# Fitting a minibinder to a DUF309 domain-containing protein

A surface that mixes charged side chains, exposed backbone and small nonpolar patches poses a problem of exchange: a binder must displace water from it while compensating the polar groups it covers. The target here, a DUF309 domain-containing protein from Bdellovibrionota, presents such a site across its loops and helices.

Target sequence: MDNAKHRAYDVPMINRYTTKELPLYAHIPGETPHPKKSGGHSEGVPDPVTQEINDSNWQTHEDYLYGVDLFNLKFYWESHVWWEAVWKACPKGPERDFIQGLIKVSAAALKSRMNEADIAKDHALRAHELMAAKFVSQQSAFGVSSHWWNTIKTTHDEPLELSFE

Starting binder, 85 residues: QIKFKKLDKNIKLGYDAEEELADEVYDLNQALKKAISSGDNSEAIEILKQIIEILEVLVKNVPKNEVYQKKLKKFRKILKKQLSQ

Folding the sequences together gives this model.
Amino acid sequence: MDNAKHRAYDVPMINRYTTKELPLYAHIPGETPHPKKSGGHSEGVPDPVTQEINDSNWQTHEDYLYGVDLFNLKFYWESHVWWEAVWKACPKGPERDFIQGLIKVSAAALKSRMNEADIAKDHALRAHELMAAKFVSQQSAFGVSSHWWNTIKTTHDEPLELSFE
Amino acid sequence: QIKFKKLDKNIKLGYDAEEELADEVYDLNQALKKAISSGDNSEAIEILKQIIEILEVLVKNVPKNEVYQKKLKKFRKILKKQLSQ
């Protein structure tokens, strides 16, 4: 059986926002080697450390944008690792909550790949709540549209890709 | 060394104890395959018991995920066969 889930995602029409190399595979717990353990794609590589994200720097925040590339290419475990580094760098506030929401969307997608649709839905609903503050008076935050944000509640499989305008 | 950890809400925001246990089953299954291919029946049985222990925890805590129930049945059958040899 040809299982594309275990290969680097090969979709030539997906736009990338960074030039960073993709991991060798998208990790699925229980189905692929753990990335940080022996034989994993990131064996011996420290977790990322980065700077905070804000309205003035998101377009040039390489680690945030690499998280977006990973997310759009269905590297959901990997995208949460990079967005978690961004989250750790953020002070308490709506920007931190927004990144936590994106992490929860990646977690939802990962749970869907683990055949756990109910848990995936719970994660997606929590993500929608976490992101809400940034959309009170704006139609986009860090390139993410309010339209995309609203699709989170109705998508039980994998989320729609993030496309910035 | 088997770790039967409760969910740790603070270790990683998008990664939980279920996912850690699933990864441990994966690692043990790789070791099981090596033990079987090398003919080490007693090692295979010990690994199978560990896999089953973890899967019993997963089934108890994530009962809606049928993958763990199916794996538990599979490894119990393999254990019975190894014990009869």

All structures and binding changes below come from computation, not laboratory measurement. Each round alters the baseline, meaning the best binder so far, and is judged against it.

## Round 1: Glu19Gly and Lys71Met

Predicted engagement of the target wanes with Glu19Gly and Lys71Met. Glu19, in the binder's first helix, rests against target Pro29 and Met114 and pairs with target Lys111; glycine keeps only a glancing touch. In the third helix, methionine forfeits Lys71's salt bridge to target Glu31. Either loss could be responsible.

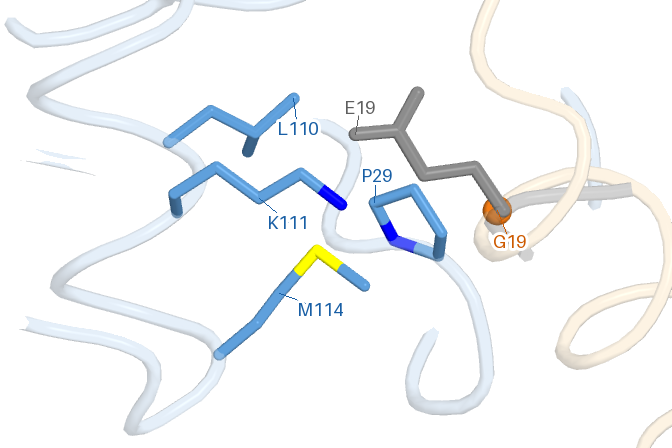
Glu19Gly beside target Pro29, Lys111 and Met114, with the old side chain gray, the new orange and target residues blue. Throughout, dashed lines are the polar contacts of just the one model drawn; the text follows the consensus of the predictions, so the two can differ.

## Round 2: Glu19Gln

Following Glu19Gln, computed affinity increases. Glutamine gives up the salt bridge to target Lys111 but stays against target Pro29 and Met114, while binder Leu13 gains contact with target Glu84. Binder Asp16 and Glu18 already pair with that lysine, so a neutral amide, cheaper to remove from water, may suit this partly nonpolar spot better. The swap enters the baseline.

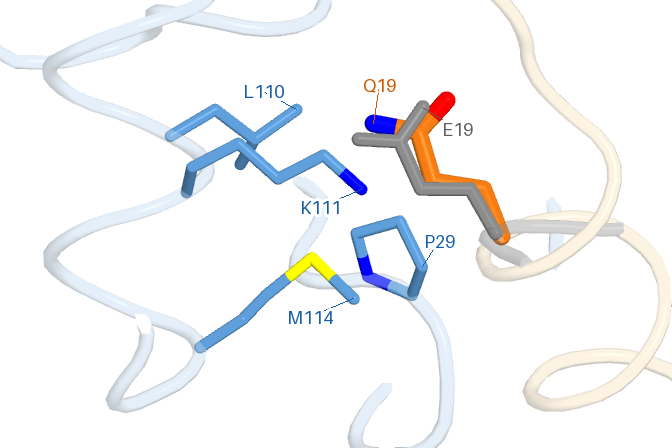
Glu19Gln beside target Pro29, Lys111 and Met114.

## Round 3: Leu13Ile and Gly14Pro

With Leu13Ile and Gly14Pro, the modelled interaction suffers. In this binder loop, residue 13 moves from target Glu84 to Trp77, and proline meets target Trp77, His80 and Val81. Elsewhere, contacts disappear, including hydrogen bonds from binder Asp23 to target His27 and binder Lys71 to target Gly30. A stiffer loop may gain local contact at the expense of the wider fit.

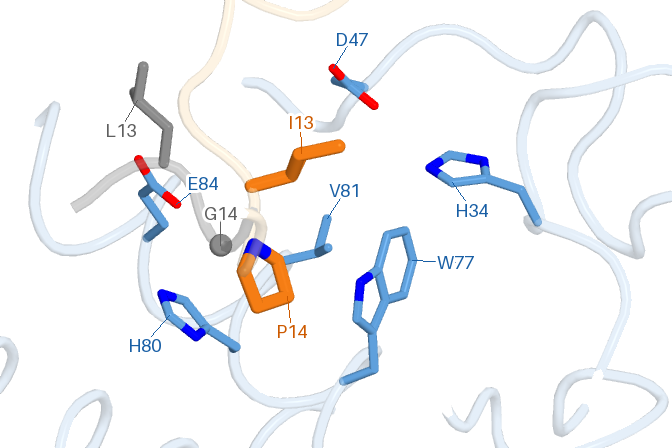
Leu13Ile and Gly14Pro near target Trp77, His80, Val81 and Glu84, with the old binder laid onto the new pose.

## Round 4: Asn65Ile

Asn65Ile looks like a step backward in predicted binding. From a binder loop, asparagine hydrogen-bonds to target Glu116 and the backbone of target Met114. Isoleucine still touches the glutamate, but its hydrocarbon side chain can make neither bond, which probably explains the decline.

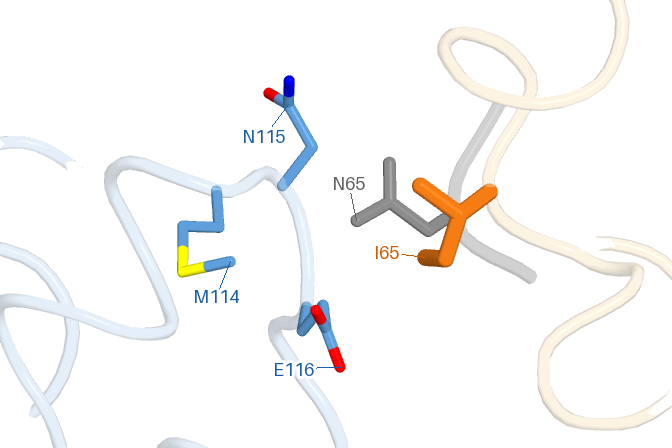
Asn65Ile beside target Met114, Asn115 and Glu116.

## Round 5: Tyr15Asp

Predicted engagement intensifies with Tyr15Asp. The tyrosine, in the first helix, lies against target His34 and Trp77. With aspartate the pose shifts, and the carboxylate forms a salt bridge with target Lys111 and a hydrogen bond with target His123. These appear to outweigh the lost aromatic contacts and binder Asp16's lost bridge to the same lysine. The swap is carried forward.

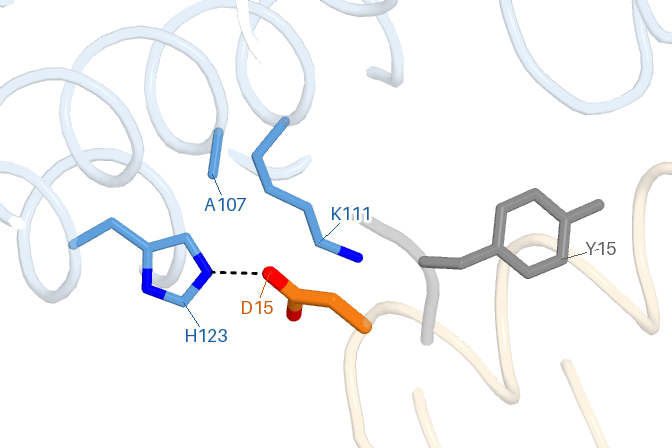
Tyr15Asp near target Lys111 and His123, with the old binder laid onto the new pose.

## Round 6: Glu18Asp and Asn65Asp

Following Glu18Asp and Asn65Asp, expected affinity decreases sharply. The variant cannot be placed reliably, so only the old contacts offer clues. Shortening binder Glu18 may strain its salt bridge to target Lys111, while aspartate at 65 would replace a hydrogen-bond donor with a negative charge beside target Glu116.

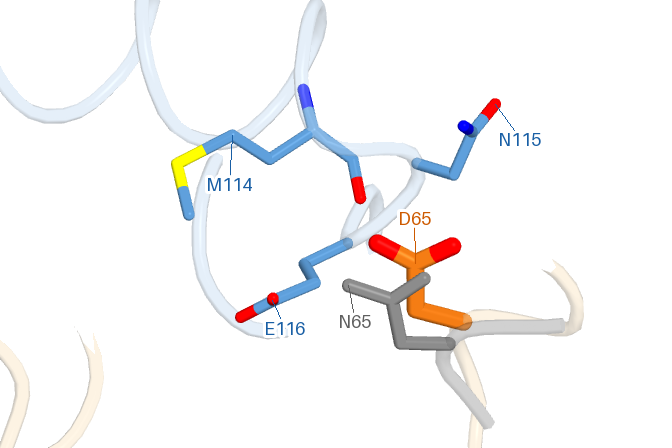
Asn65Asp near target Met114, Asn115 and Glu116, with the variant laid onto the earlier design's pose.

## Round 7: Gln19Ile and Asn65Trp

With Gln19Ile and Asn65Trp, the computed interaction suffers badly, and no dependable binding geometry emerges. A bulky indole is unlikely to reproduce asparagine's bonds to target Met114 and Glu116, and branched isoleucine may sit poorly against target Pro29. The two effects cannot be separated.

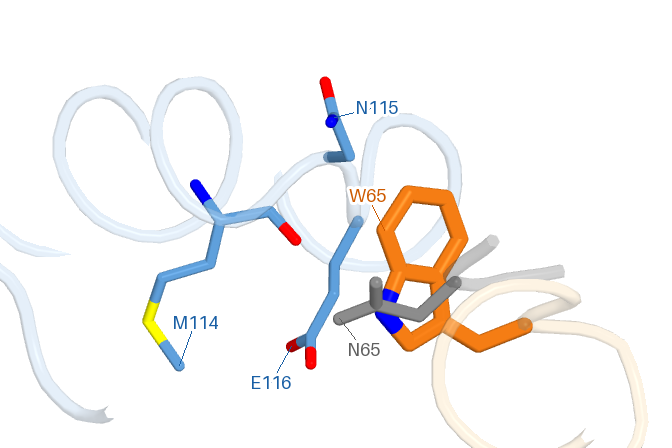
Asn65Trp beside target Met114, Asn115 and Glu116.

## Round 8: Glu18Tyr

Glu18Tyr looks like a long step backward in the prediction. Glutamate, in the first helix, pairs with target Lys111, whereas tyrosine finds no lasting partner. Binder Asp15 also loses its bridge to that lysine. The charge pairing seems to be worth much more than relief from the like charge of nearby target Glu116.

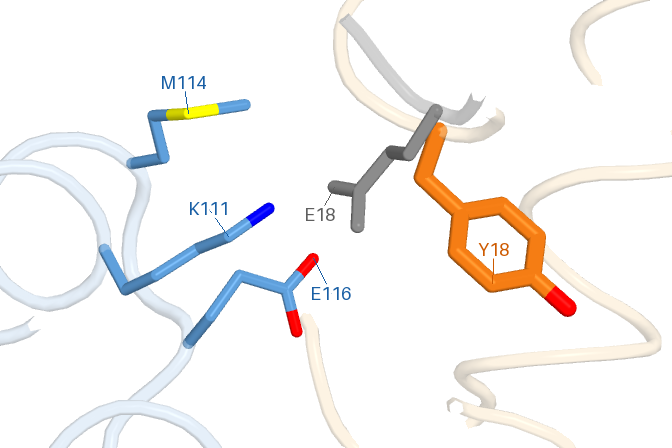
Glu18Tyr beside target Lys111, Met114 and Glu116.

## Round 9: Tyr26Ser and Lys64Arg

Modelled engagement wanes steeply with Tyr26Ser and Lys64Arg, leaving the binder's placement uncertain. In the baseline, binder Tyr26 lies along the target loop from Gly30 to Pro33, a surface serine is too small to cover. Arginine retains the charge that pairs binder Lys64 with target Asp118, so the missing ring is the likelier cause, though this is unproven.

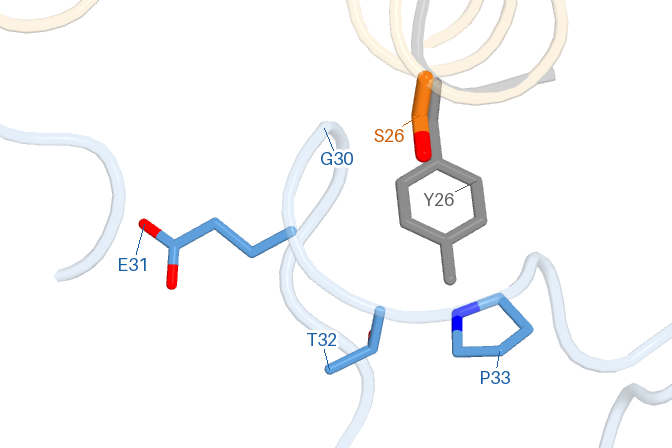
Tyr26Ser beside target Gly30, Glu31, Thr32 and Pro33.

## Round 10: Asp15Glu and Asp27Pro

After Asp15Glu and Asp27Pro, predicted affinity falls greatly, and no trustworthy pose remains. Proline removes the acid that pairs with target Lys37 and may distort the binder's first helix. The longer glutamate at 15 may also fit less well between target Lys111 and His123.

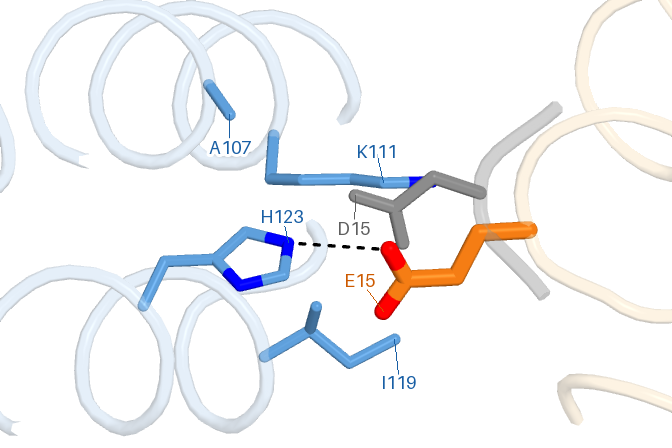
Asp15Glu beside target Lys111, Ile119 and His123.

## Round 11: Asp27Asn and Lys71Tyr

The predicted interaction suffers heavily under Asp27Asn and Lys71Tyr. The arrangement of the complex is unresolved, but each swap removes a charge used in the baseline: binder Asp27 pairs with target Lys37, and binder Lys71 with target Glu31. Losing both plausibly loosens the hold on this target loop.

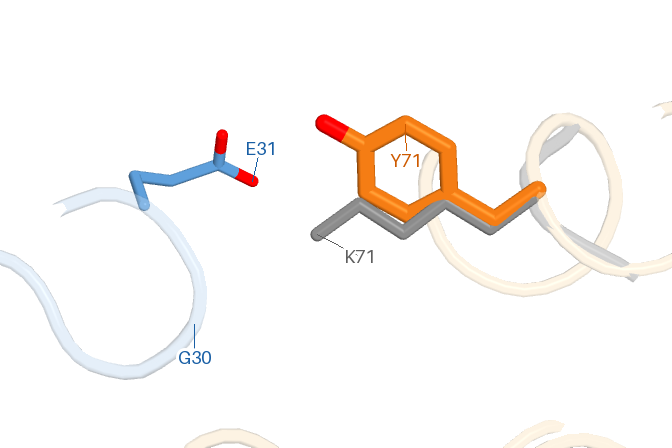
Lys71Tyr near target Gly30 and Glu31, with the variant laid onto the earlier design's pose.

## Round 12: Val67Ala and Lys71Tyr

Val67Ala with Lys71Tyr looks like a setback for computed binding. Binder residue 67 only grazes the target in either form. Tyrosine at 71 merely brushes target Glu31, losing lysine's salt bridge to it and hydrogen bond to the target Gly30 backbone. The decline is milder than in round 11, suggesting that Asp27Asn contributes there.

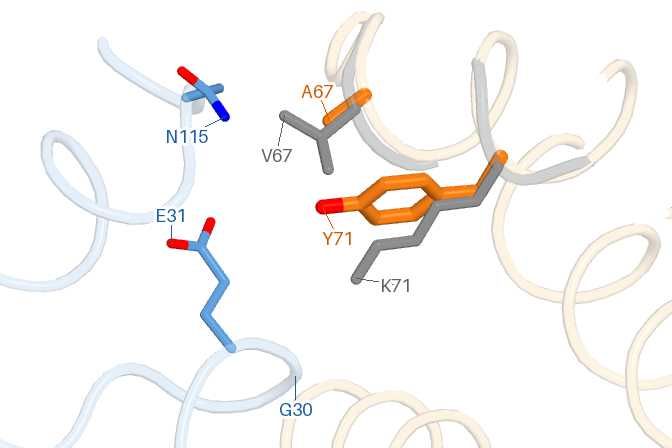
Lys71Tyr and Val67Ala near target Gly30, Glu31 and Asn115.

## Round 13: Gln19Met

Expected engagement wanes with Gln19Met. Glutamine in this baseline leans on target Pro29, while methionine also reaches target Leu110, Lys111 and Met114. The contacts do not explain the decline, and they show that broader packing need not be more favorable.

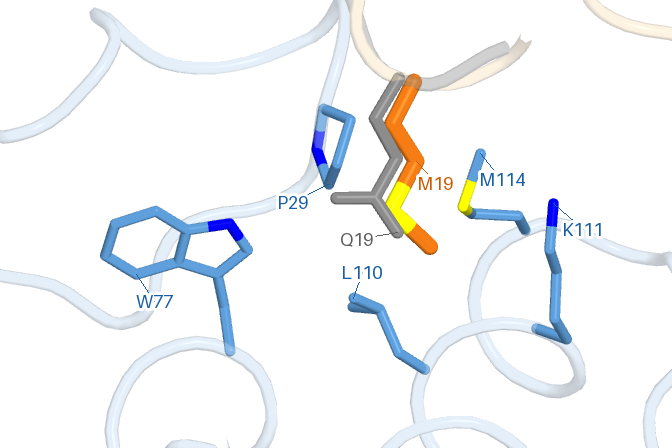
Gln19Met among target Pro29, Leu110, Lys111 and Met114.

## Round 14: Gly14Asp and Val62Ser

Following Gly14Asp and Val62Ser, both in binder loops, modelled affinity increases. Residue 14 has no persistent target contact before or after. At 62, a nonpolar contact with target Glu116 becomes a hydrogen bond, a natural match for a carboxylate. Binder Glu18 and Gln19 also settle against target Met114. Serine offers the more visible explanation, but neither swap is tested alone, and both join the baseline.

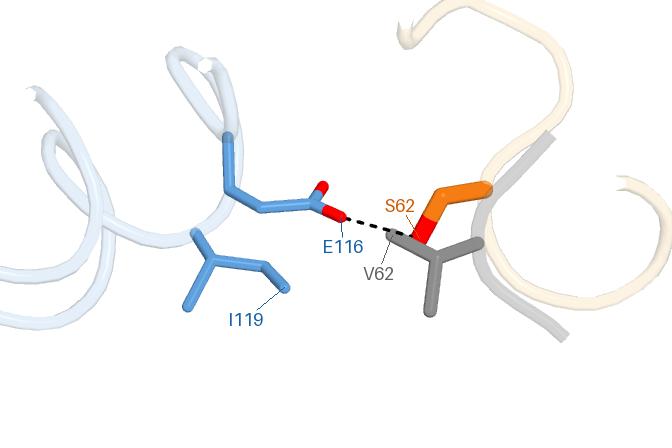
Val62Ser beside target Glu116 and Ile119.

## Round 15: Leu48Ser

The computed interaction is essentially unaffected by Leu48Ser. Neither side chain at this position in the second helix engages the target, which probably accounts for the result. The baseline keeps leucine.

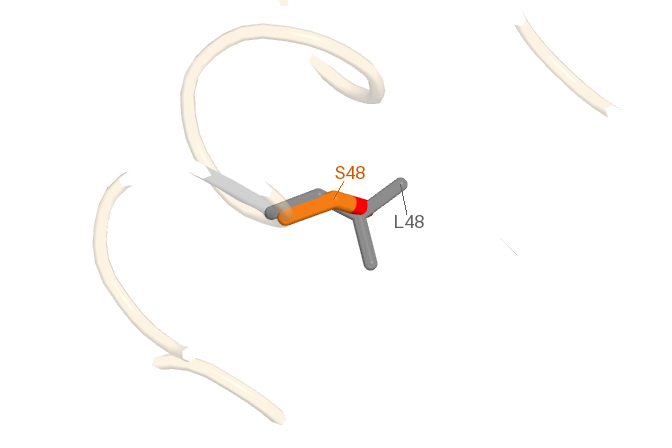
Leu48Ser, with no target residue close enough to be drawn.

## Round 16: Glu46Arg

Glu46Arg looks like a wash for predicted binding. The charge reversal also lies in the second helix, where neither residue has a regular partner on the target. The baseline keeps glutamate.

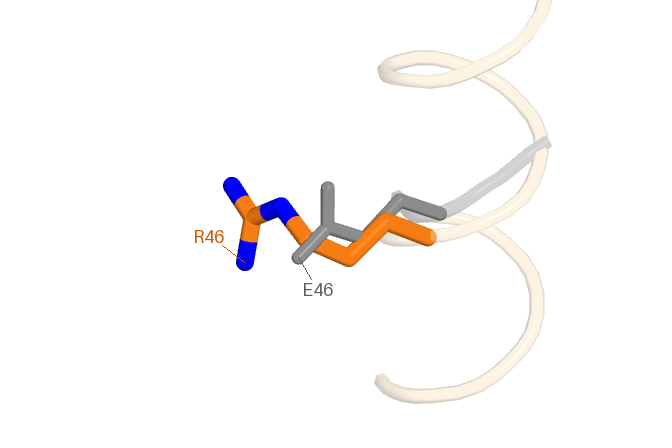
Glu46Arg, with no target residue near enough to appear.

## The resulting design: Gly14Asp, Tyr15Asp, Glu19Gln and Val62Ser

The best design is that of round 14. It is predicted to bind far better than the start, with a confidently modelled interface.

Final sequence: QIKFKKLDKNIKLDDDAEQELADEVYDLNQALKKAISSGDNSEAIEILKQIIEILEVLVKNSPKNEVYQKKLKKFRKILKKQLSQ

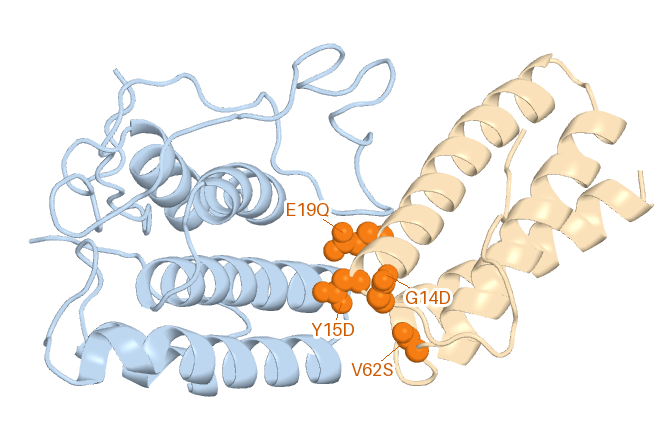
The whole final complex, with the target pale blue, the binder pale orange and side chains that differ from the start as orange spheres.

## What this target wants from a binder

Along the binder's first helix, the predictions favor acids around target Lys111: Glu18, and Asp15, which also bonds to target His123. Position 19, against target Pro29 and Met114, does best with neutral, polar glutamine among the residues tried. Near target Glu116, they favor small, uncharged hydrogen-bond donors: binder Asn65 and probably Ser62, which arrives together with Asp14.

The target loop from His27 to Lys37 appears to want a broad ring at binder position 26, an acid at 27 and lysine at 71, although this evidence comes from paired swaps. Binder Ala22 and Asp23 also meet that loop, and binder Lys64 pairs with target Asp118, but their individual contributions are untested.

The predictions disfavor trading the polar side chains at 18, 19 and 65 for hydrophobic or aromatic ones, even where packing broadens. Variants that introduce proline at 14 or 27, or an acid at 65, also fare worse, each alongside another swap. The changes tried at 46 and 48, away from the interface, leave predicted binding about the same.